# Substitutions in a nanobody against a Chloroflexota toxin

The target is a toxin from Chloroflexota.

Target sequence: MEGFSEEELRRQILIFLKDFKELMGQGYYFVKEHHKNVQTLKNLGITSRIRDEIILSVAMEDYSSGPNPDEYHPGYYWIFGKNIDSNEIYIKLKIVTYNNGNDRAVCYSFHLSEYPLNYPLRR

Starting nanobody, numbered sequentially along the chain: EVQLVESGGGLVQPGRSLTLSCAASGFTVSSYIMGWYRQAPGKQRELVAAIGPVGIMYADSVKGRFTISRDNAKNSIYLQMNSLRPEDTALYYCAASQNWRSPTYWGQGTQVTVSS

Modelled complex:
Amino acid sequence: MEGFSEEELRRQILIFLKDFKELMGQGYYFVKEHHKNVQTLKNLGITSRIRDEIILSVAMEDYSSGPNPDEYHPGYYWIFGKNIDSNEIYIKLKIVTYNNGNDRAVCYSFHLSEYPLNYPLRR
Amino acid sequence: EVQLVESGGGLVQPGRSLTLSCAASGFTVSSYIMGWYRQAPGKQRELVAAIGPVGIMYADSVKGRFTISRDNAKNSIYLQMNSLRPEDTALYYCAASQNWRSPTYWGQGTQVTVSS
């Protein structure tokens, strides 16, 4: 990401999280059902409801990277991390606009991180 | 009414350069995240470059070869494409987004063909 000051980056993260959570509250939200996401809920012993509550708790200090261009579909995704019971969880979020003009909050990833995440905005 | 009109496409030889233009109406380009996307036959549309109010980003495949720019007075964005390769052949679209979301507005596209 070129040309972003830390101040501007923080502003963009706050806007993204506010918009994402607003869409979640409106019911315009889903999680991709791939193997790692499903297995992580089993390994942590949590429900999808608890996963969604954790996603709602994502904050500035959890930021890892983004906005990142999505290589397969138009738009940008954001990476956050959370520690749950000493497990570092990789969280990939995106707001997607469909042809009918409706936005959706999409969690592409909620699973154990394969590599340690960086948290560049932590003090 | 919002419109995005691309121009500047054409047939060029490998290694040559081409400049694409996108003229916007119905909104101010400096307040949006403006992007160039491309789609080759049978492939998904992919981001090439984006310019926001304060930031620029490029796809890895075009870094060092392509430059996105914005002219606020003409309410336009440009894509300077240097060292063109056959794999850059695609229909190139201008797009506008708010807050790094998926694009809300799309142009109709301009064809770039890189071939001997």
């Amino acid at each position: 990401m070129e040309g972003f000051s830390e101040e501007e980056l923080r502003r963009q993260i706050l806007i993204f999280l506010k918009d994402f959570k607003e869409l979640m509250g409106q019911g315009y939200y889903f999680v991709k059902e791939h193997h790692k996401n499903v297995q992580t809920l089993k390994n942590l012993g949590i429900t999808s409801r608890i996963r969604d509550e954790i996603i709602l708790s994502v904050a500035m200090e959890d930021y890892s990277s983004g906005p990142n261009p999505d290589e397969y579909h138009p738009g940008y995704y954001w990476i956050f991390g959370k520690n749950i019971d000493s497990n570092e969880i990789y969280i990939k979020l995106k707001i997607v606009t469909y042809n009918n003009g409706n936005d959706r909050a999409v969690c592409y990833s909620f699973h154990l991180s394969e590599y340690p995440l960086n948290y560049p905005l932590r003090r | 009414e919002v419109q995005l009109v691309e121009s500047g496409g054409g047939l060029v030889q490998p290694g040559r350069s081409l400049t694409l233009s996108c003229a916007a109406s119905g909104f101010t380009v400096s307040s949006y995240i403006m992007g160039w996307y491309r789609q080759a036959p049978g492939k998904q549309r992919e981001l090439v470059a984006a310019i926001g109010p304060v930031g620029i980003m490029y796809a890895d495949s075009v870094k060092g070869r392509f430059t996105i720019s914005r002219d606020n007075a003409k309410n336009s964005i440009y894509l300077q494409m240097n060292s063109l390769r056959p794999e850059d052949t695609a229909l190139y679209y201008c797009a506008a987004s708010q807050n790094w979301r998926s694009p809300t507005y799309w142009g109709q596209g301009t064809q770039v063909t890189v071939s001997s």

All structures and binding changes here are computational predictions, not laboratory measurements.

## Design 1: V54P

The prediction for V54P is greatly improved binding. In CDR2, valine rests against target F4 and E8. Proline keeps E8, reaches target M1 and L9, and forms a backbone hydrogen bond with target S5. Elsewhere, binder Y37 gains a hydrogen bond to target Y76, while binder P53 and Y58 meet target E8 and E2, respectively. The rigid ring may shape the loop to fit the target's N-terminus. This becomes the working design.

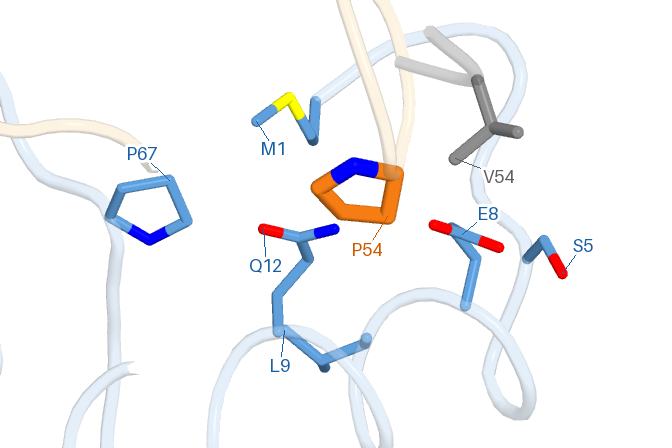
V54P near target M1, S5, E8 and L9, with the old binder laid onto the new pose (old side chain gray, new one orange, target residues blue). These views use one predicted model apiece and draw its polar contacts as dashes; the text goes by what most predictions agree on, which may be fewer bonds.

## Design 2: W100F

Predicted binding deteriorates after W100F. This CDR3 tryptophan lies against target M1, P67, Y76 and W78. Phenylalanine trades M1 for target F4 and Q12, and binder Y37 loses its hydrogen bond to target Y76. The smaller ring probably fills this largely hydrophobic site less well, so W100 stays.

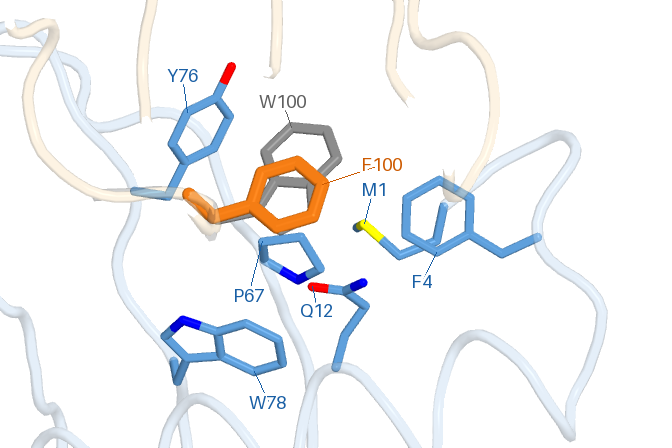
W100F among target M1, F4, Q12, P67, Y76 and W78.

## Design 3: N99Y

With N99Y, modelled binding is far worse than that of the working design. Either side chain touches target I15, but neighboring CDR3 contacts suffer: binder R101 no longer packs against target D19, and binder S102 loses its backbone hydrogen bond with target I95. The bulky ring may displace the loop.

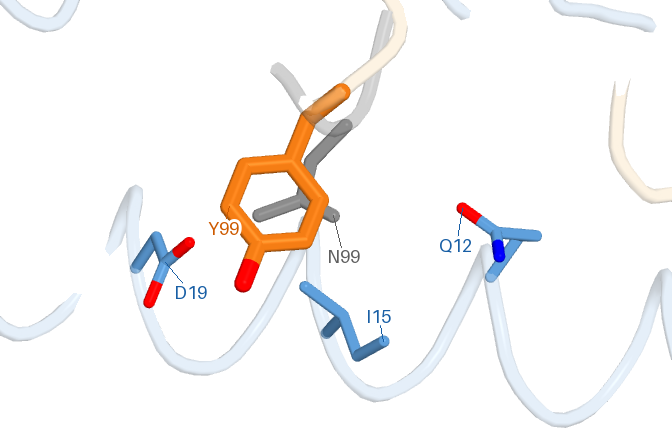
N99Y beside target Q12, I15 and D19.

## Design 4: R101F

Under R101F, the interface is expected to become much weaker. The CDR3 arginine forms salt bridges with target D19 and D103 and leans on target I95. Phenylalanine has no charge to offer these acids, which likely explains the loss, although the variant cannot be placed reliably on the target.

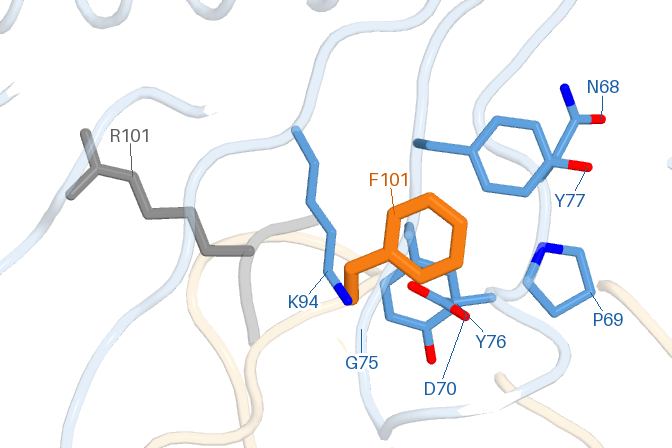
R101F laid onto the earlier design's pose, with target residues including P69, Y76 and K94.

## Design 5: S102T

For S102T, the computed result is improved binding. Both CDR3 side chains contact target V96 and T97. Serine hydrogen-bonds to the backbone of target P74 and I95, whereas threonine bonds to that of T97. Threonine keeps a hydroxyl and adds a methyl group, which may fit more snugly against this strand. The working design is now V54P+S102T.

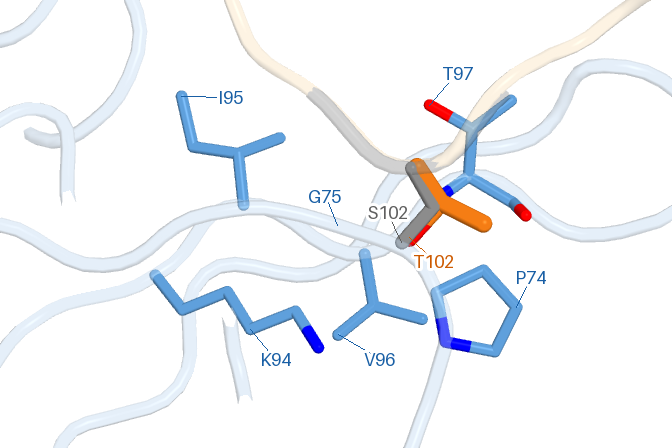
S102T alongside target P74, I95, V96 and T97.

## Design 6: W100V

Predicted binding falls sharply after W100V. Valine is hydrophobic, but probably too short to span the surface that tryptophan covers across target M1, P67, Y76 and W78. The resulting complex is too uncertain for its contacts to be read.

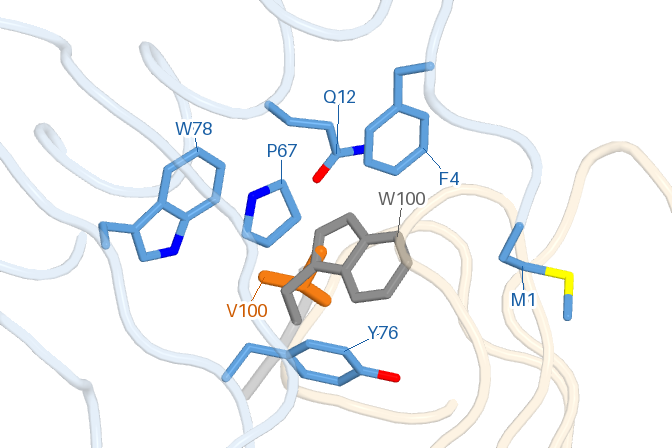
W100V with target M1, P67, Y76 and W78.

## Design 7: T104E

T104E is predicted to bind less well than the working design. In CDR3, threonine only grazes target T97, and glutamate finds no lasting partner. Binder framework residue Q44 also loses contact with target Y72. An unpaired charge at the rim may be costly, but the contacts do not establish a cause.

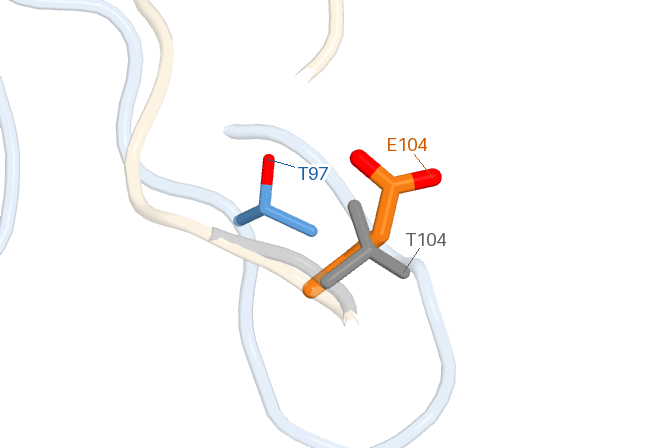
T104E near target T97.

## Design 8: R101I

R101I makes the modelled interface much weaker. Isoleucine could in principle replace some of arginine's packing against target I95, but not its salt bridges to target D19 and D103. No trustworthy pose emerges. As with phenylalanine, hydrophobic bulk seems a poor substitute for a long, positively charged side chain.

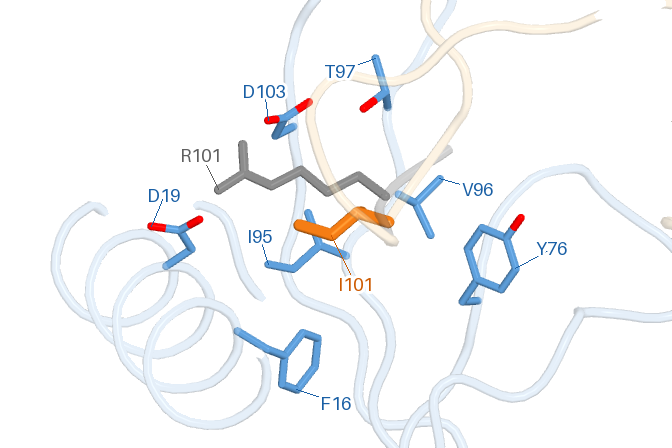
R101I among target F16, D19, I95 and D103.

## Design 9: G55H

The prediction for G55H is severely impaired binding. This CDR2 glycine skims target M1, E2 and G3. Histidine instead lies against target P67 and hydrogen-bonds to its backbone, while binder P54 leaves target M1 and F4 and meets Q12. The new contacts appear to come at the price of shifting CDR2.

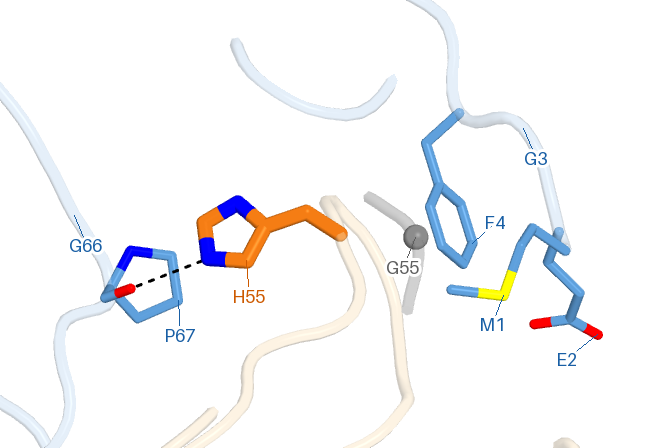
G55H with target M1, E2, G3 and P67.

## Design 10: I56T

Computed binding remains comparable after I56T. Both CDR2 residues make the same backbone-to-backbone hydrogen bond with target E2. That bond needs no particular side chain, which plausibly explains the tolerance. The working design keeps I56.

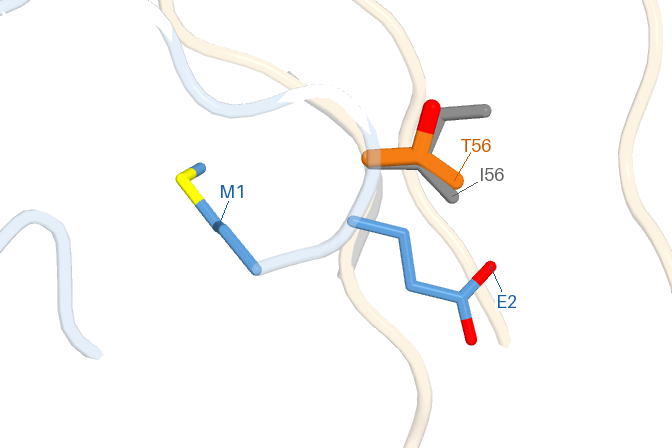
I56T beside target M1 and E2.

## Design 11: G55L

With G55L, predicted binding is worse than that of the working design. Leucine exchanges glycine's light touch on the target's N-terminus for contact with target P67. Binder P54 loses target F4 and its backbone hydrogen bond with target S5. A nonpolar side chain thus seems to disturb the loop too.

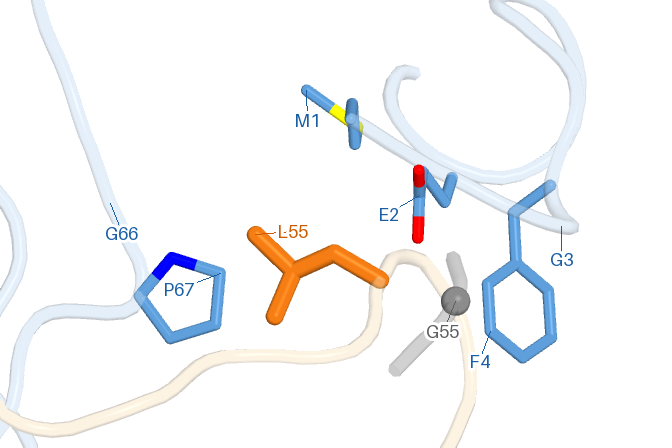
G55L near target M1, E2, G3, F4 and P67.

## Design 12: W100L

Under W100L, the interface is expected to weaken greatly. Leucine is larger than valine, yet it also yields no reliable placement. Both fare worse than phenylalanine, suggesting that the site around target P67, Y76 and W78 prefers a broad aromatic face.

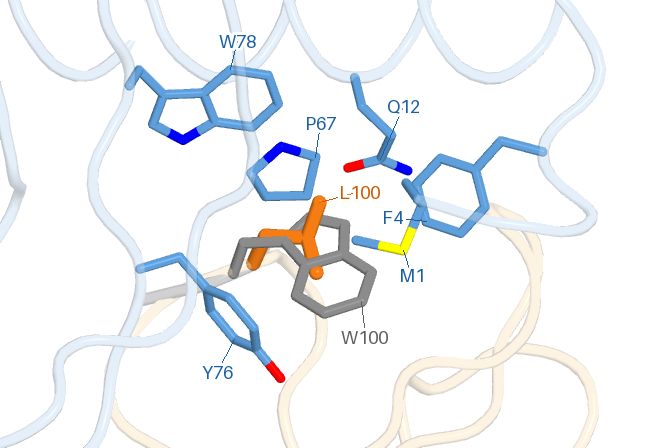
W100L among target M1, P67, Y76 and W78.

## Design 13: Q98R

For Q98R, the computation gives improved binding. Neither glutamine nor arginine holds a consistent target contact from this CDR3 position, so the contacts do not explain the gain. Longer-range attraction to acidic target residues is one possibility. The working design becomes V54P+S102T+Q98R.

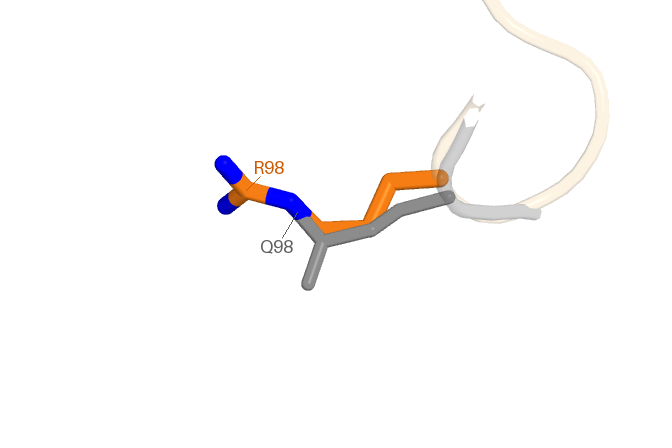
Q98R, with no target residue close enough to be drawn.

## Design 14: Y58R

Predicted binding stays about the same after Y58R. In CDR2, tyrosine's packing against target E2 gives way to a salt bridge with it. Binder R98 also pairs with target D103, while binder L47 loses target Y76. Salt bridges need not bring a net gain, perhaps because charges must shed water to form them. Y58 is retained.

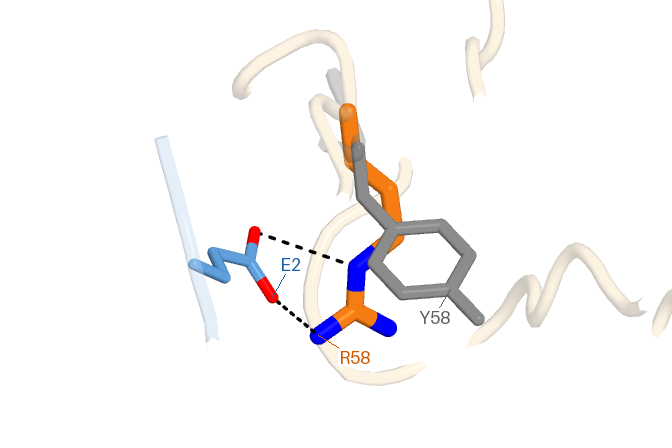
Y58R beside target E2.

## Design 15: T102Q

Modelled binding with T102Q is far below that of the working design. Glutamine keeps the hydrogen bond to the backbone of target T97, but contacts target P74 in place of V96. Binder Y37 meanwhile loses its own contact with P74. The longer side chain probably crowds a space that suits serine or threonine.

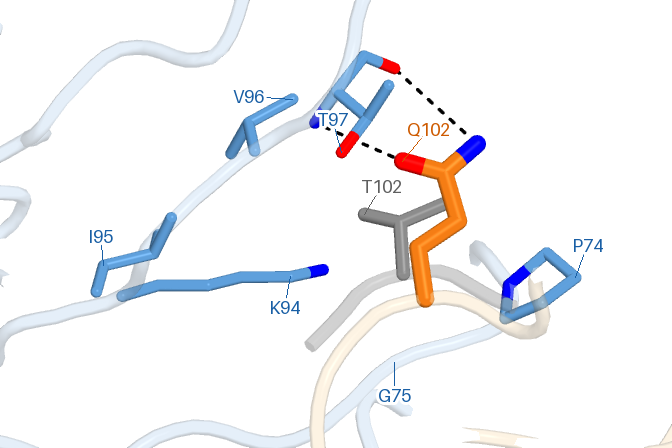
T102Q alongside target P74, V96 and T97.

## Design 16: W100F

W100F, now in the presence of T102 and R98, is predicted to weaken the interface. Phenylalanine again exchanges target M1 for F4 and Q12. Binder Y37 again loses its hydrogen bond to target Y76, and binder P53 parts from target E8 and Q12. The preference for tryptophan holds in both backgrounds.

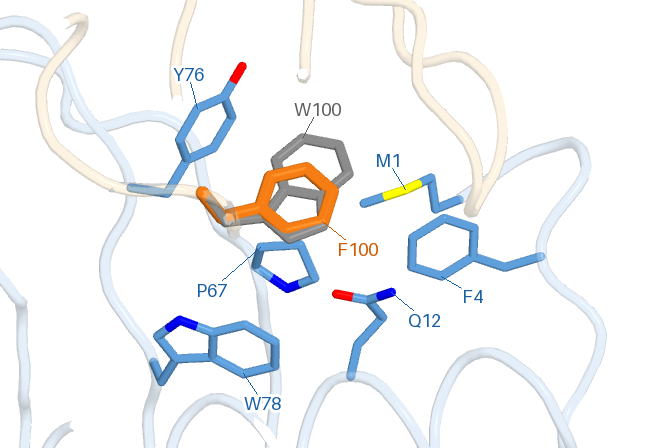
W100F with target M1, F4, Q12, P67, Y76 and W78.

## Design 17: I33A

The prediction for I33A is essentially unaltered binding. This CDR1 isoleucine touches target Y76 in the starting nanobody, but has no persistent contact in the working design, and neither does alanine. Trimming it therefore seems to cost little. I33 stays.

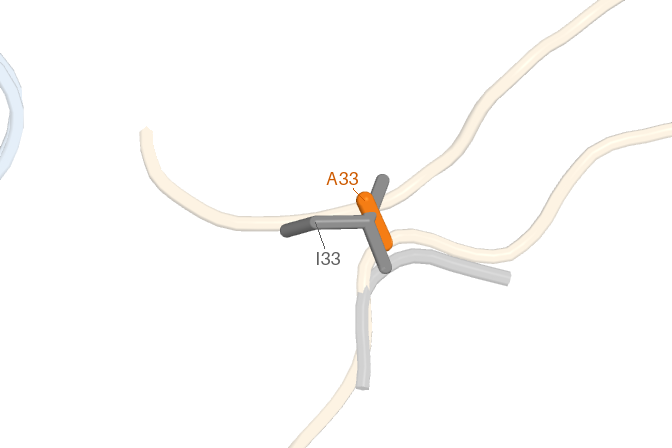
I33A, with no target residue near enough to be shown.

## Design 18: G55Y

Computed binding declines after G55Y. Where glycine only brushes the target, tyrosine presses against target M1, F4 and P67. However, the backbone hydrogen bonds from binder P54 to target S5 and from binder I56 to target E2 disappear. As with histidine and leucine, added packing apparently fails to repay the disturbance to CDR2.

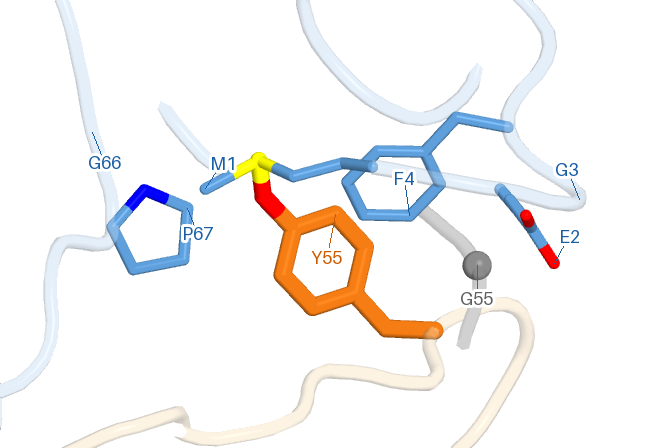
G55Y among target M1, E2, F4 and P67.

## Design 19: T104E

T104E, now alongside R98, is predicted to bind far worse than the working design. Glutamate again gives up threonine's faint contact with target T97 without replacing it. This time binder N99 loses target I15 and binder T102 loses target V96, suggesting that the substitution unsettles CDR3 more widely.

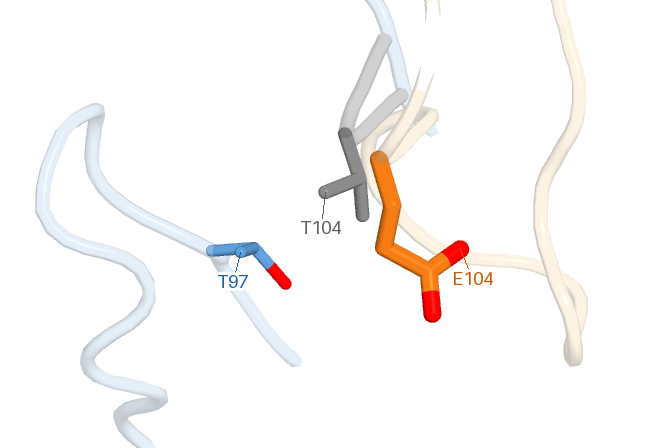
T104E beside target T97.

## V54P+S102T+Q98R

The best design overall carries V54P+S102T+Q98R. It has a confidently modelled interface and is predicted to bind far better than the starting nanobody.

Final sequence: EVQLVESGGGLVQPGRSLTLSCAASGFTVSSYIMGWYRQAPGKQRELVAAIGPPGIMYADSVKGRFTISRDNAKNSIYLQMNSLRPEDTALYYCAASRNWRTPTYWGQGTQVTVSS

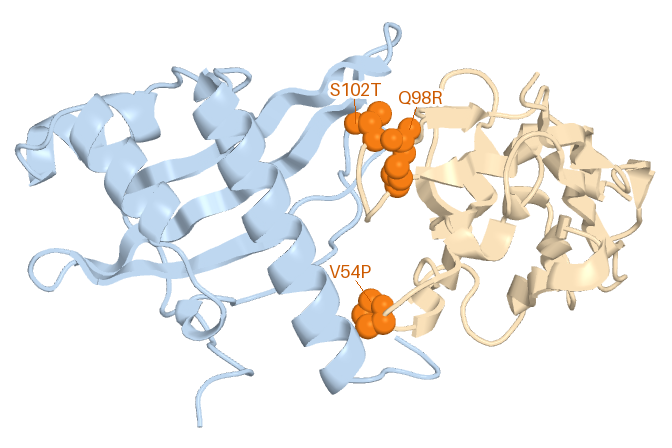
The whole final complex, with the target pale blue, the binder pale orange and the side chains of V54P+S102T+Q98R as orange spheres.

## What this target wants from a binder

In CDR3, the predictions favor a large aromatic at position 100, with tryptophan covering target M1, P67, Y76 and W78, and arginine at 101 to pair with target D19 and D103. Position 102 suits a small hydroxyl-bearing residue, preferably threonine, against target V96 and T97. Arginine is favored at 98, for reasons that remain unclear.

In CDR2, they favor a backbone that follows the target's N-terminus, with proline at 54, glycine at 55 and main-chain hydrogen bonds to target E2 and S5. Binder framework residues Y37, Q44, L47 and W106 contact the target loop spanning P69 to Y76, though no substitution tests them. Binder positions 33, 56 and 58 tolerate the changes tried.

The predictions argue against shrinking binder W100, replacing R101 with a hydrophobic residue, adding bulk at 55 or 99, putting a long side chain at 102, or placing glutamate at 104.